Engineer: The target is a cytochrome c from Alphaproteobacteria, with this sequence: MQPVVSIKELMDSTVDPAADGVWDAVGTITTASGVDHHQPRSDEEWQAVRRHAVTLAEAMNLVMLDGRHAAPTGTRPGLGEQAPAQIEAAIRANPAQFDQFATATRDVAIDMVRAIDRHDVDAVMKLGGTLDDRCESCHVTYWYPNSPRPKT

The starting binder is this antibody Fv: VH: EVQLVQSGAEVKKPGASVKVSCKASGYHFTRHNIHWVRQAPGQGLEWIGGIMIRYGFPYYRRKFQGRVTMTADTSTSTVYMELSSLRSEDTAVYYCARGKGSSSSSKVTLDYWGQGTLVTVSS VL: DVQVTQSPSSLSASVGDRVTITCRSSQSVDSYFGYTTLSWYLHKPGKAPQLLIYDISNRASGVPDRFSGSGSGTDFTLTISSLQPEDFATYYCLQDDYGLGTFGQGTKVEIK

Predicted complex (target, then binder):
Amino acid sequence: MQPVVSIKELMDSTVDPAADGVWDAVGTITTASGVDHHQPRSDEEWQAVRRHAVTLAEAMNLVMLDGRHAAPTGTRPGLGEQAPAQIEAAIRANPAQFDQFATATRDVAIDMVRAIDRHDVDAVMKLGGTLDDRCESCHVTYWYPNSPRPKT
Amino acid sequence: EVQLVQSGAEVKKPGASVKVSCKASGYHFTRHNIHWVRQAPGQGLEWIGGIMIRYGFPYYRRKFQGRVTMTADTSTSTVYMELSSLRSEDTAVYYCARGKGSSSSSKVTLDYWGQGTLVTVSS
Amino acid sequence: DVQVTQSPSSLSASVGDRVTITCRSSQSVDSYFGYTTLSWYLHKPGKAPQLLIYDISNRASGVPDRFSGSGSGTDFTLTISSLQPEDFATYYCLQDDYGLGTFGQGTKVEIK
């Protein structure tokens, strides 16, 4: 089975929208009128969030497919990024480490599905923070190794 | 509701520096980049630069390199833009604006804007 | 550096008119891959700019159906199908090229 798109395209089309769907589902929002506790309030809304978490989990399996390039052919490095060839070389140097980042993110998404099935707003919020940490760890390692922010 | 609230108007002499703040609310601060755009009197919009909040990378239009510094304070959800060696042509309204996509995206698409900060450089 | 040219610089129109504004870039845009894109903004004096169109053709939340964007390569168009009183403003395109933004010069739409 061969990958159809690059990692960058998979992030843009699938992973990022799914993660955003989970992150945006819960939170405390400070507005001009006060503090709003945003959360799913119906079975339909909970099911919509669940579809995002499932999509995220399966997309992380797709990230691990062998032979996936970092970016489309001819792509220049994005802002602050390593060049795509350097990213690919880093992955090839230790594919088990790359898969470990992807698996760790997938496992958070699976825990998220379980929390969503319980309608556990606090767990979904906490797992959203964990998900952010997993995404950042992989991105700092492969895309932004010179980031001034500490690696997690 | 997403809001970007900027600091008040500034009057500066040539050669001084100005530091404008932009406080964000209504979204997860580190998931979006913040950009700065200015408009001098009678002129169009001009993109100055931005900062990738999650990764701590500022990036600037070449014209401003060496004079502009962008920083972020995640504890207060506030971005700062400092412009040094001010000249009369730096007189403008300065806007902060949020990047629409995830901070891992390179896209410059500005979905929410601050109210603007007038900086006047009197010669 | 990317160069972005809008035309016309200004136009006069009546309520109900169809308005077309063009934007030409020195660099090709392929928003499909996420490294380059083009967006459109409305700006009225004394107010912050407002996003109208992102990724060439997608309307931002709350933007009326009369606004549409199209184009490919280096040539892009904003169309207002039936101009309304609140649409008299200056319009800007913004090209993103690998995280560096470049605005067009603007197009002022005035009431005839």

Where do they meet?

Analyst: The heavy-chain CDR-H2 loop lies against target residues from D132 to R149, and CDR-H1 and CDR-H3 meet the target's helical D12, D16 and W23. Light-chain loops cover target K8, E9 and the loop around R76. Numbering is sequential along each chain. All the complexes are models, so every binding outcome is a prediction rather than a measurement. Each variant is compared with the reference, the best design so far.

Engineer: What does light-chain Y35V do?

Analyst: This CDR-L1 tyrosine rests against target K8 and T75. Valine is expected to reduce affinity. Its placement is uncertain, but a short, branched side chain probably cannot cover the same surface as the ring.

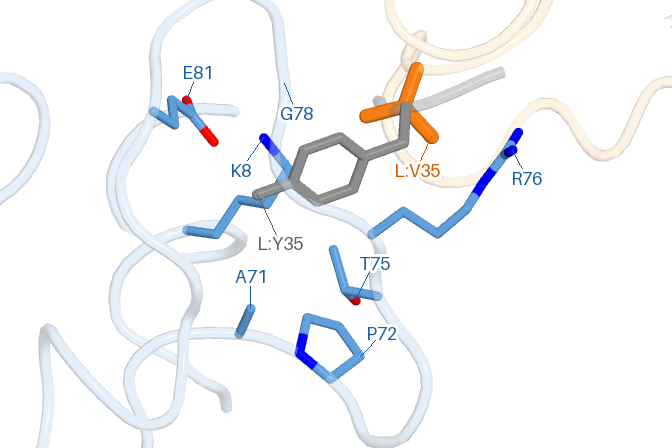
Light-chain Y35V is shown near target K8 and T75, with the old side chain gray, the new one orange and target residues blue. In every panel, a dashed line is a polar contact in that particular model; a bond that most other predictions lack is treated as absent in the text.

Engineer: And a polar residue there, light-chain Y35N?

Analyst: It replaces the same ring against target K8 and T75, and predicted binding is reduced. No reliable geometry emerges. Asparagine can form hydrogen bonds, so polarity alone seems a poor substitute for tyrosine's reach.

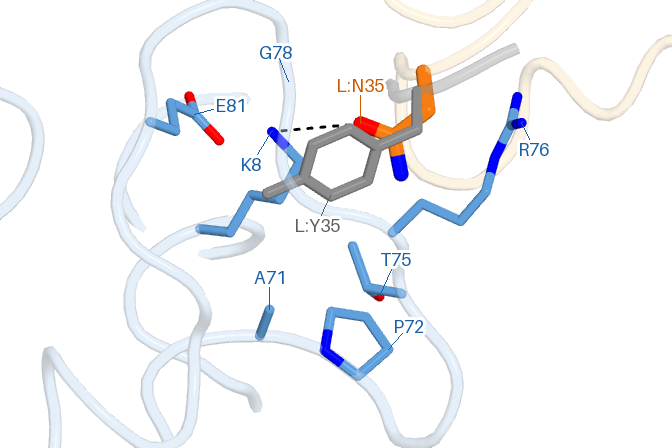
Light-chain Y35N is shown with target K8, T75 and E81.

Engineer: What about light-chain F33D/Y98F?

Analyst: F33 in CDR-L1 contacts target E9 and P72, while Y98 in CDR-L3 leans on target R76. The pair is predicted to be beneficial and becomes the reference. D33 only grazes target K8, E9 and P72, and F98 lies against both T75 and R76. Two hydrogen bonds also appear, from the light-chain G34 backbone to target K8 and from light-chain Y35 to target E81. The loops may settle more snugly, though neither replacement can be credited alone.

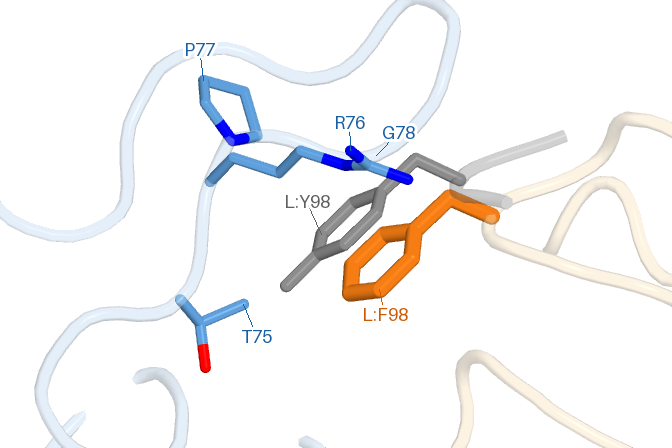
Light-chain Y98F is shown beside target T75 and R76.

Engineer: How does heavy-chain S102T/S106L fare?

Analyst: Both CDR-H3 serines make only glancing contact, S102 with target D20 and W23, and S106 with target L79. Predicted binding is greatly reduced. Neither new side chain can be placed with confidence. Both are bulkier, so space may be tight at one or both positions.

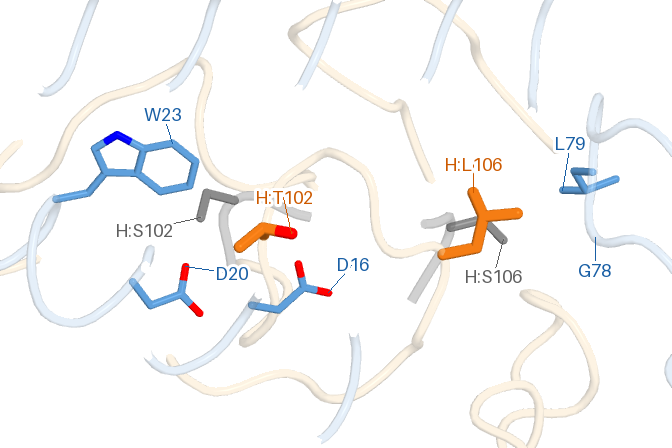
Heavy-chain S102T/S106L is shown with target D20, W23 and L79.

Engineer: What happens with light-chain G99A?

Analyst: This CDR-L3 glycine just brushes target L79. Alanine is predicted to be strongly deleterious, and the model offers no dependable pose. So faint a contact does not explain the loss, although the loop might need glycine's backbone freedom.

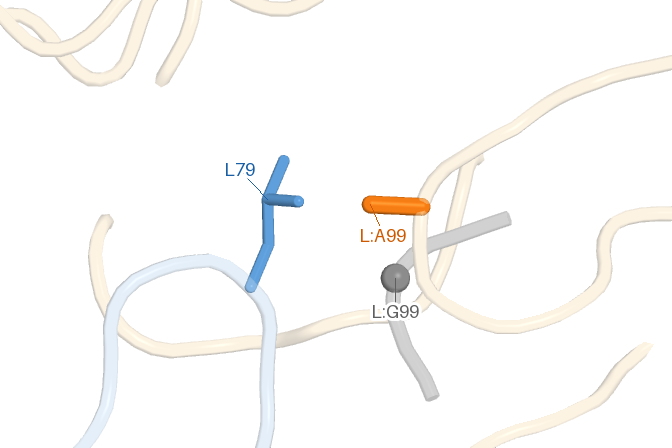
Light-chain G99A is shown next to target L79.

Engineer: And heavy-chain Y55H?

Analyst: Y55 in CDR-H2 nestles against target H139, V140 and Y144, with a backbone hydrogen bond to S147. Histidine is expected to reduce affinity sharply. Its contacts are unresolved, but a smaller, more polar ring plausibly fits this largely aromatic and nonpolar patch less well.

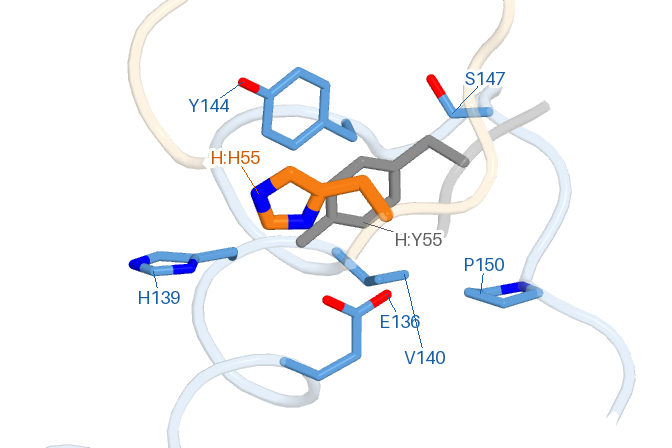
Heavy-chain Y55H is shown among target H139, V140 and Y144.

Engineer: What does heavy-chain R31N do?

Analyst: In the reference, this CDR-H1 arginine lies along target W23 and D132. Predicted binding is much reduced, with no trustworthy structure for the variant. Arginine's long, cationic side chain suits an aromatic ring beside an acid, and asparagine probably lacks the necessary length or charge.

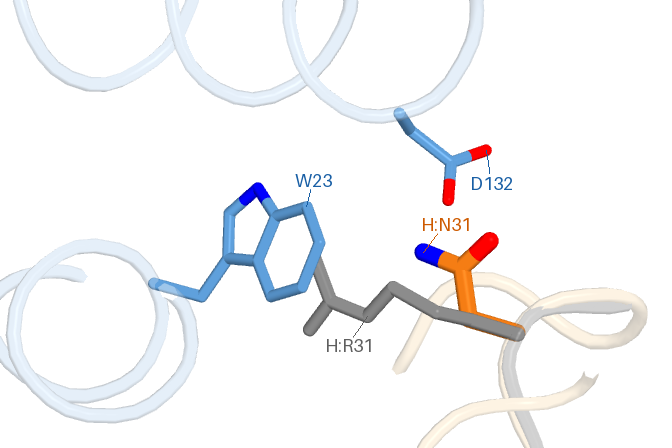
Heavy-chain R31N is laid onto the reference pose beside target W23 and D132.

Engineer: How about heavy-chain I53E?

Analyst: I53 in CDR-H2 makes a backbone hydrogen bond to target R149. The replacement is predicted to be deleterious. Where the glutamate sits is unclear. It could in principle keep that bond, so the cost may come from adding negative charge to a loop facing target D132 and E136.

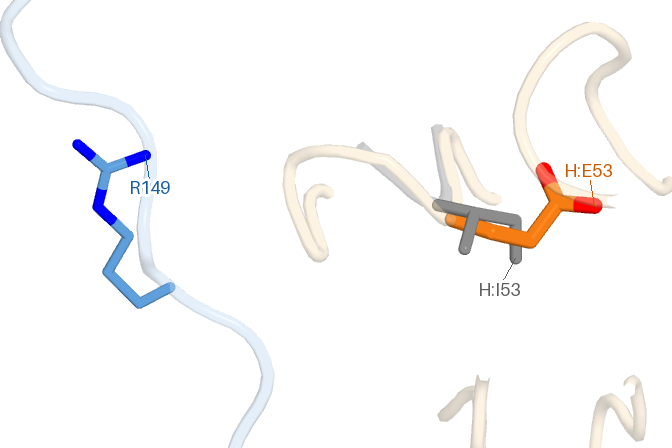
Heavy-chain I53E is shown with target R149.

Engineer: What comes of light-chain Y32G/Y35H?

Analyst: Y32 in CDR-L1 skims target E9. Y35 now contacts target K8, T75, G78 and E81, and hydrogen-bonds to E81. Together the replacements are expected to reduce affinity substantially, and the bound arrangement is uncertain. The loss fits the earlier Y35 results, but glycine may also loosen the loop, and the effects cannot be separated.

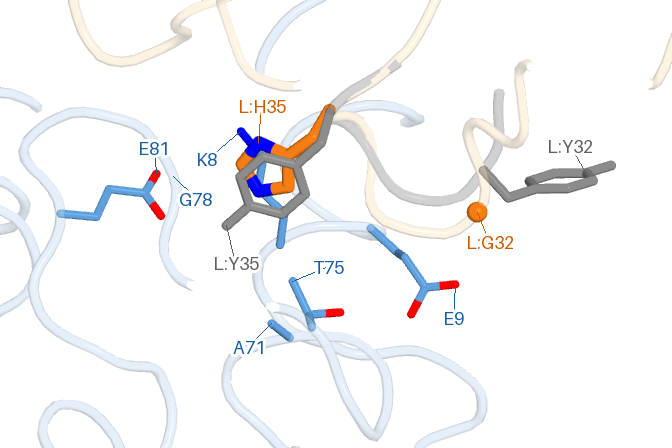
Light-chain Y32G/Y35H is laid onto the reference pose near target K8, E9, T75 and E81.

Engineer: And heavy-chain M52L?

Analyst: M52 in CDR-H2 presses against target Y144. Leucine is predicted to be highly deleterious and cannot be positioned reliably. Both residues are hydrophobic, which suggests that shape matters: flexible, unbranched methionine may fit against the ring where leucine cannot.

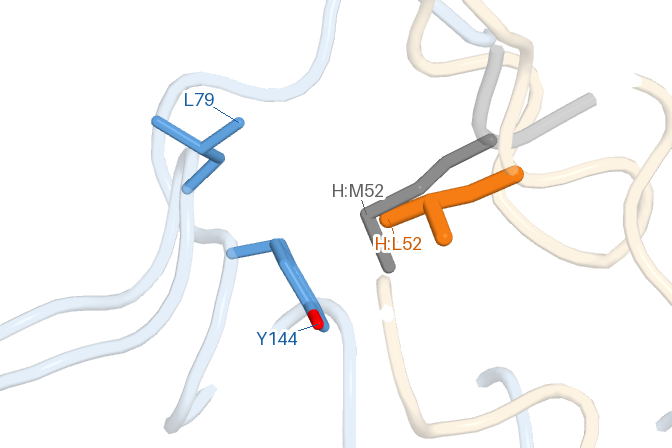
Heavy-chain M52L is shown with target L79 and Y144.

Engineer: What about heavy-chain Y55F?

Analyst: This removes just the hydroxyl from the ring that meets target H139, V140 and Y144. Predicted binding is greatly reduced, and no clear pose results. Taken with histidine, this suggests the position needs both ring and hydroxyl. Y55 hydrogen-bonds to target H139 in the starting model, but not in the reference, so the hydroxyl's role remains uncertain.

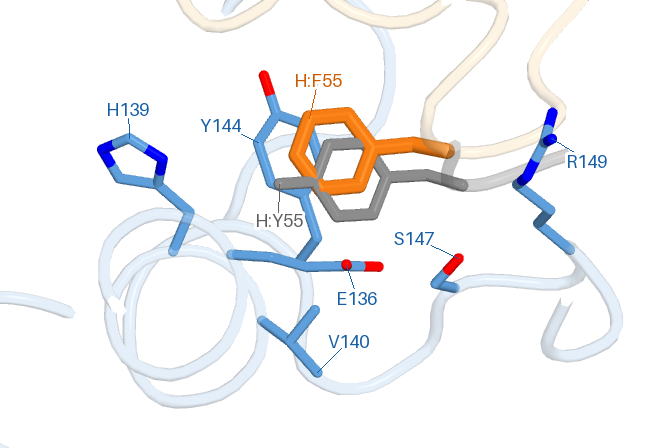
Heavy-chain Y55F is shown among target H139, V140, Y144 and S147.

Engineer: How does heavy-chain S103L fare?

Analyst: This CDR-H3 serine has no consistent contact with the target. Leucine is expected to enhance affinity, and the variant becomes the reference. L103 tucks against target D16, W23 and C135, although the light-chain G34 hydrogen bond to target K8 is lost. Burying previously unused surface probably outweighs that loss.

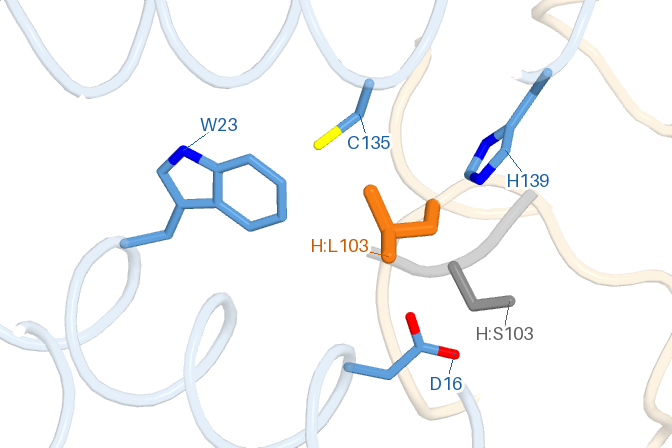
Heavy-chain S103L is shown with target D16, W23, C135 and H139.

Engineer: What happens with heavy-chain I53R/G56R?

Analyst: I53 has its backbone bond to target R149, and G56 lightly touches target P148 and R149. The pair is predicted to be strongly deleterious. R53 forms a salt bridge with target D132. R56 forms one with target E136 and contacts P150 and R149, close to the latter's positive charge. The binder shifts, heavy-chain R31 loses its salt bridge to target D132, and heavy-chain Y55 leaves target V140 and Y144. The new charge pairs apparently cannot repay that disruption.

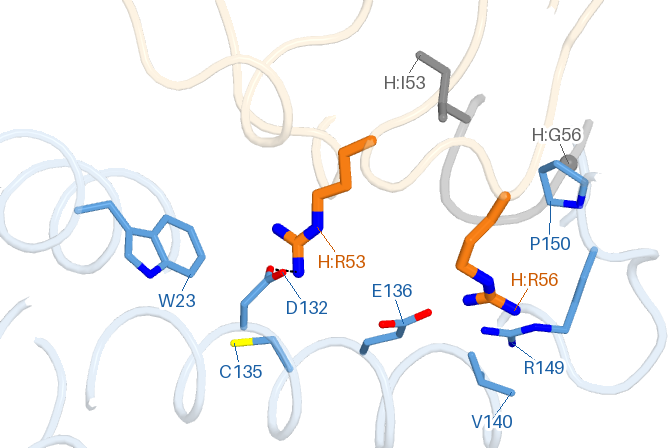
Heavy-chain I53R/G56R is shown with target D132, E136, R149 and P150.

Engineer: And heavy-chain P58R?

Analyst: P58 in CDR-H2 makes no persistent target contact. Predicted binding is improved, so this variant is now the reference. The arginine has no steady partner on the target either, and heavy-chain R31 loses a hydrogen bond to the backbone of target G128. The contacts do not explain the gain, though altered loop flexibility or longer-range attraction could contribute.

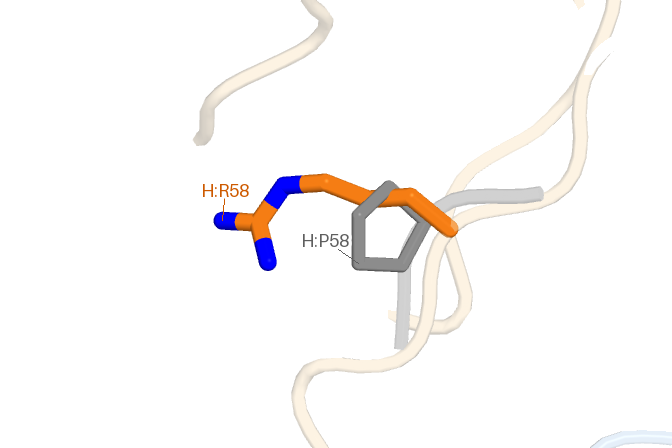
Heavy-chain P58R is shown with no target residue near enough to draw.

Engineer: What does light-chain Y35D do?

Analyst: The tyrosine still spans target K8, T75, G78 and E81, with its hydrogen bond to E81. Aspartate is expected to reduce affinity severely. It touches target K8 and forms a salt bridge with it, but gives up the other packing and sits near negatively charged E81. Light-chain F98 also loses contact with target T75. As with the other replacements here, losing tyrosine's coverage is the likely cost, perhaps compounded by repulsion.

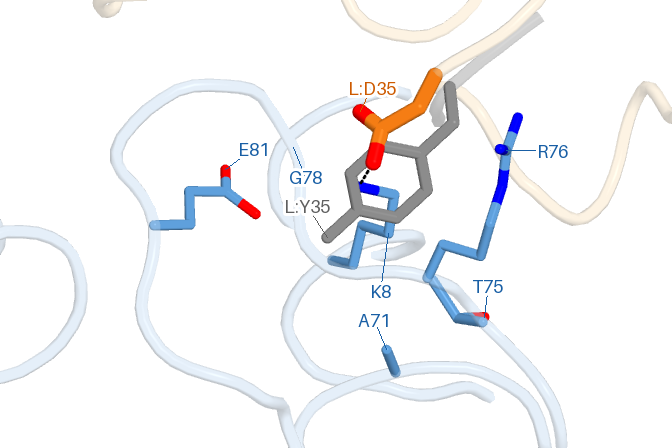
Light-chain Y35D is shown with target K8, T75, G78 and E81.

Engineer: Which design ranks best overall?

Analyst: The one carrying light-chain F33D/Y98F and heavy-chain P58R/S103L. Its predicted binding is greatly improved over the start, and its interface is modelled with moderate confidence. Its sequence is: VH: EVQLVQSGAEVKKPGASVKVSCKASGYHFTRHNIHWVRQAPGQGLEWIGGIMIRYGFRYYRRKFQGRVTMTADTSTSTVYMELSSLRSEDTAVYYCARGKGSLSSSKVTLDYWGQGTLVTVSS VL: DVQVTQSPSSLSASVGDRVTITCRSSQSVDSYDGYTTLSWYLHKPGKAPQLLIYDISNRASGVPDRFSGSGSGTDFTLTISSLQPEDFATYYCLQDDFGLGTFGQGTKVEIK

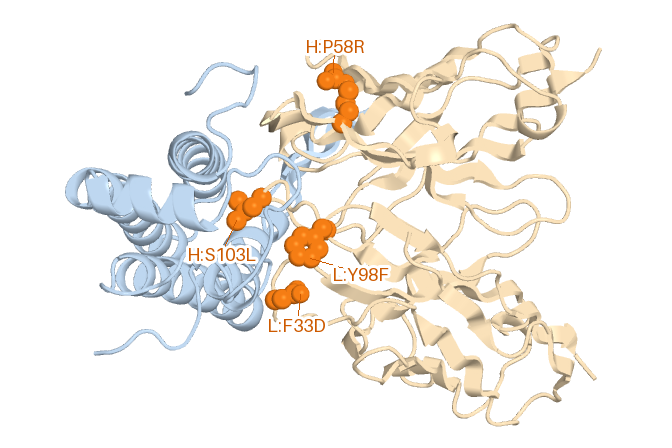
The whole final complex is shown with the target pale blue, the binder pale orange and side chains that differ from the start as orange spheres.

Engineer: What does this target want from a binder?

Analyst: The predictions favor tyrosine at light-chain 35, spanning target K8, T75 and E81, and at heavy-chain 55, against target V140 and Y144. They also favor methionine at heavy-chain 52 beside target Y144, leucine at heavy-chain 103 against target W23 and C135, and arginine at heavy-chain 31 across target W23 and D132. Light-chain D33 and F98 are supported only as a pair, and heavy-chain R58 seems to help indirectly.

The modelled interface also pairs heavy-chain R54 with target D132 and E136, heavy-chain K107 with target D12, and light-chain D97 with target R76, while heavy-chain F57 and Y59 add aromatic packing. No variant tests those positions.

The predictions argue against trimming either key tyrosine, branching heavy-chain 52, putting glutamate at heavy-chain 53, or enlarging light-chain G99 or the heavy-chain S102 and S106 pair. Overall, they favor covering unused target surface while preserving the existing fit, and disfavor salt bridges gained at the expense of aromatic packing.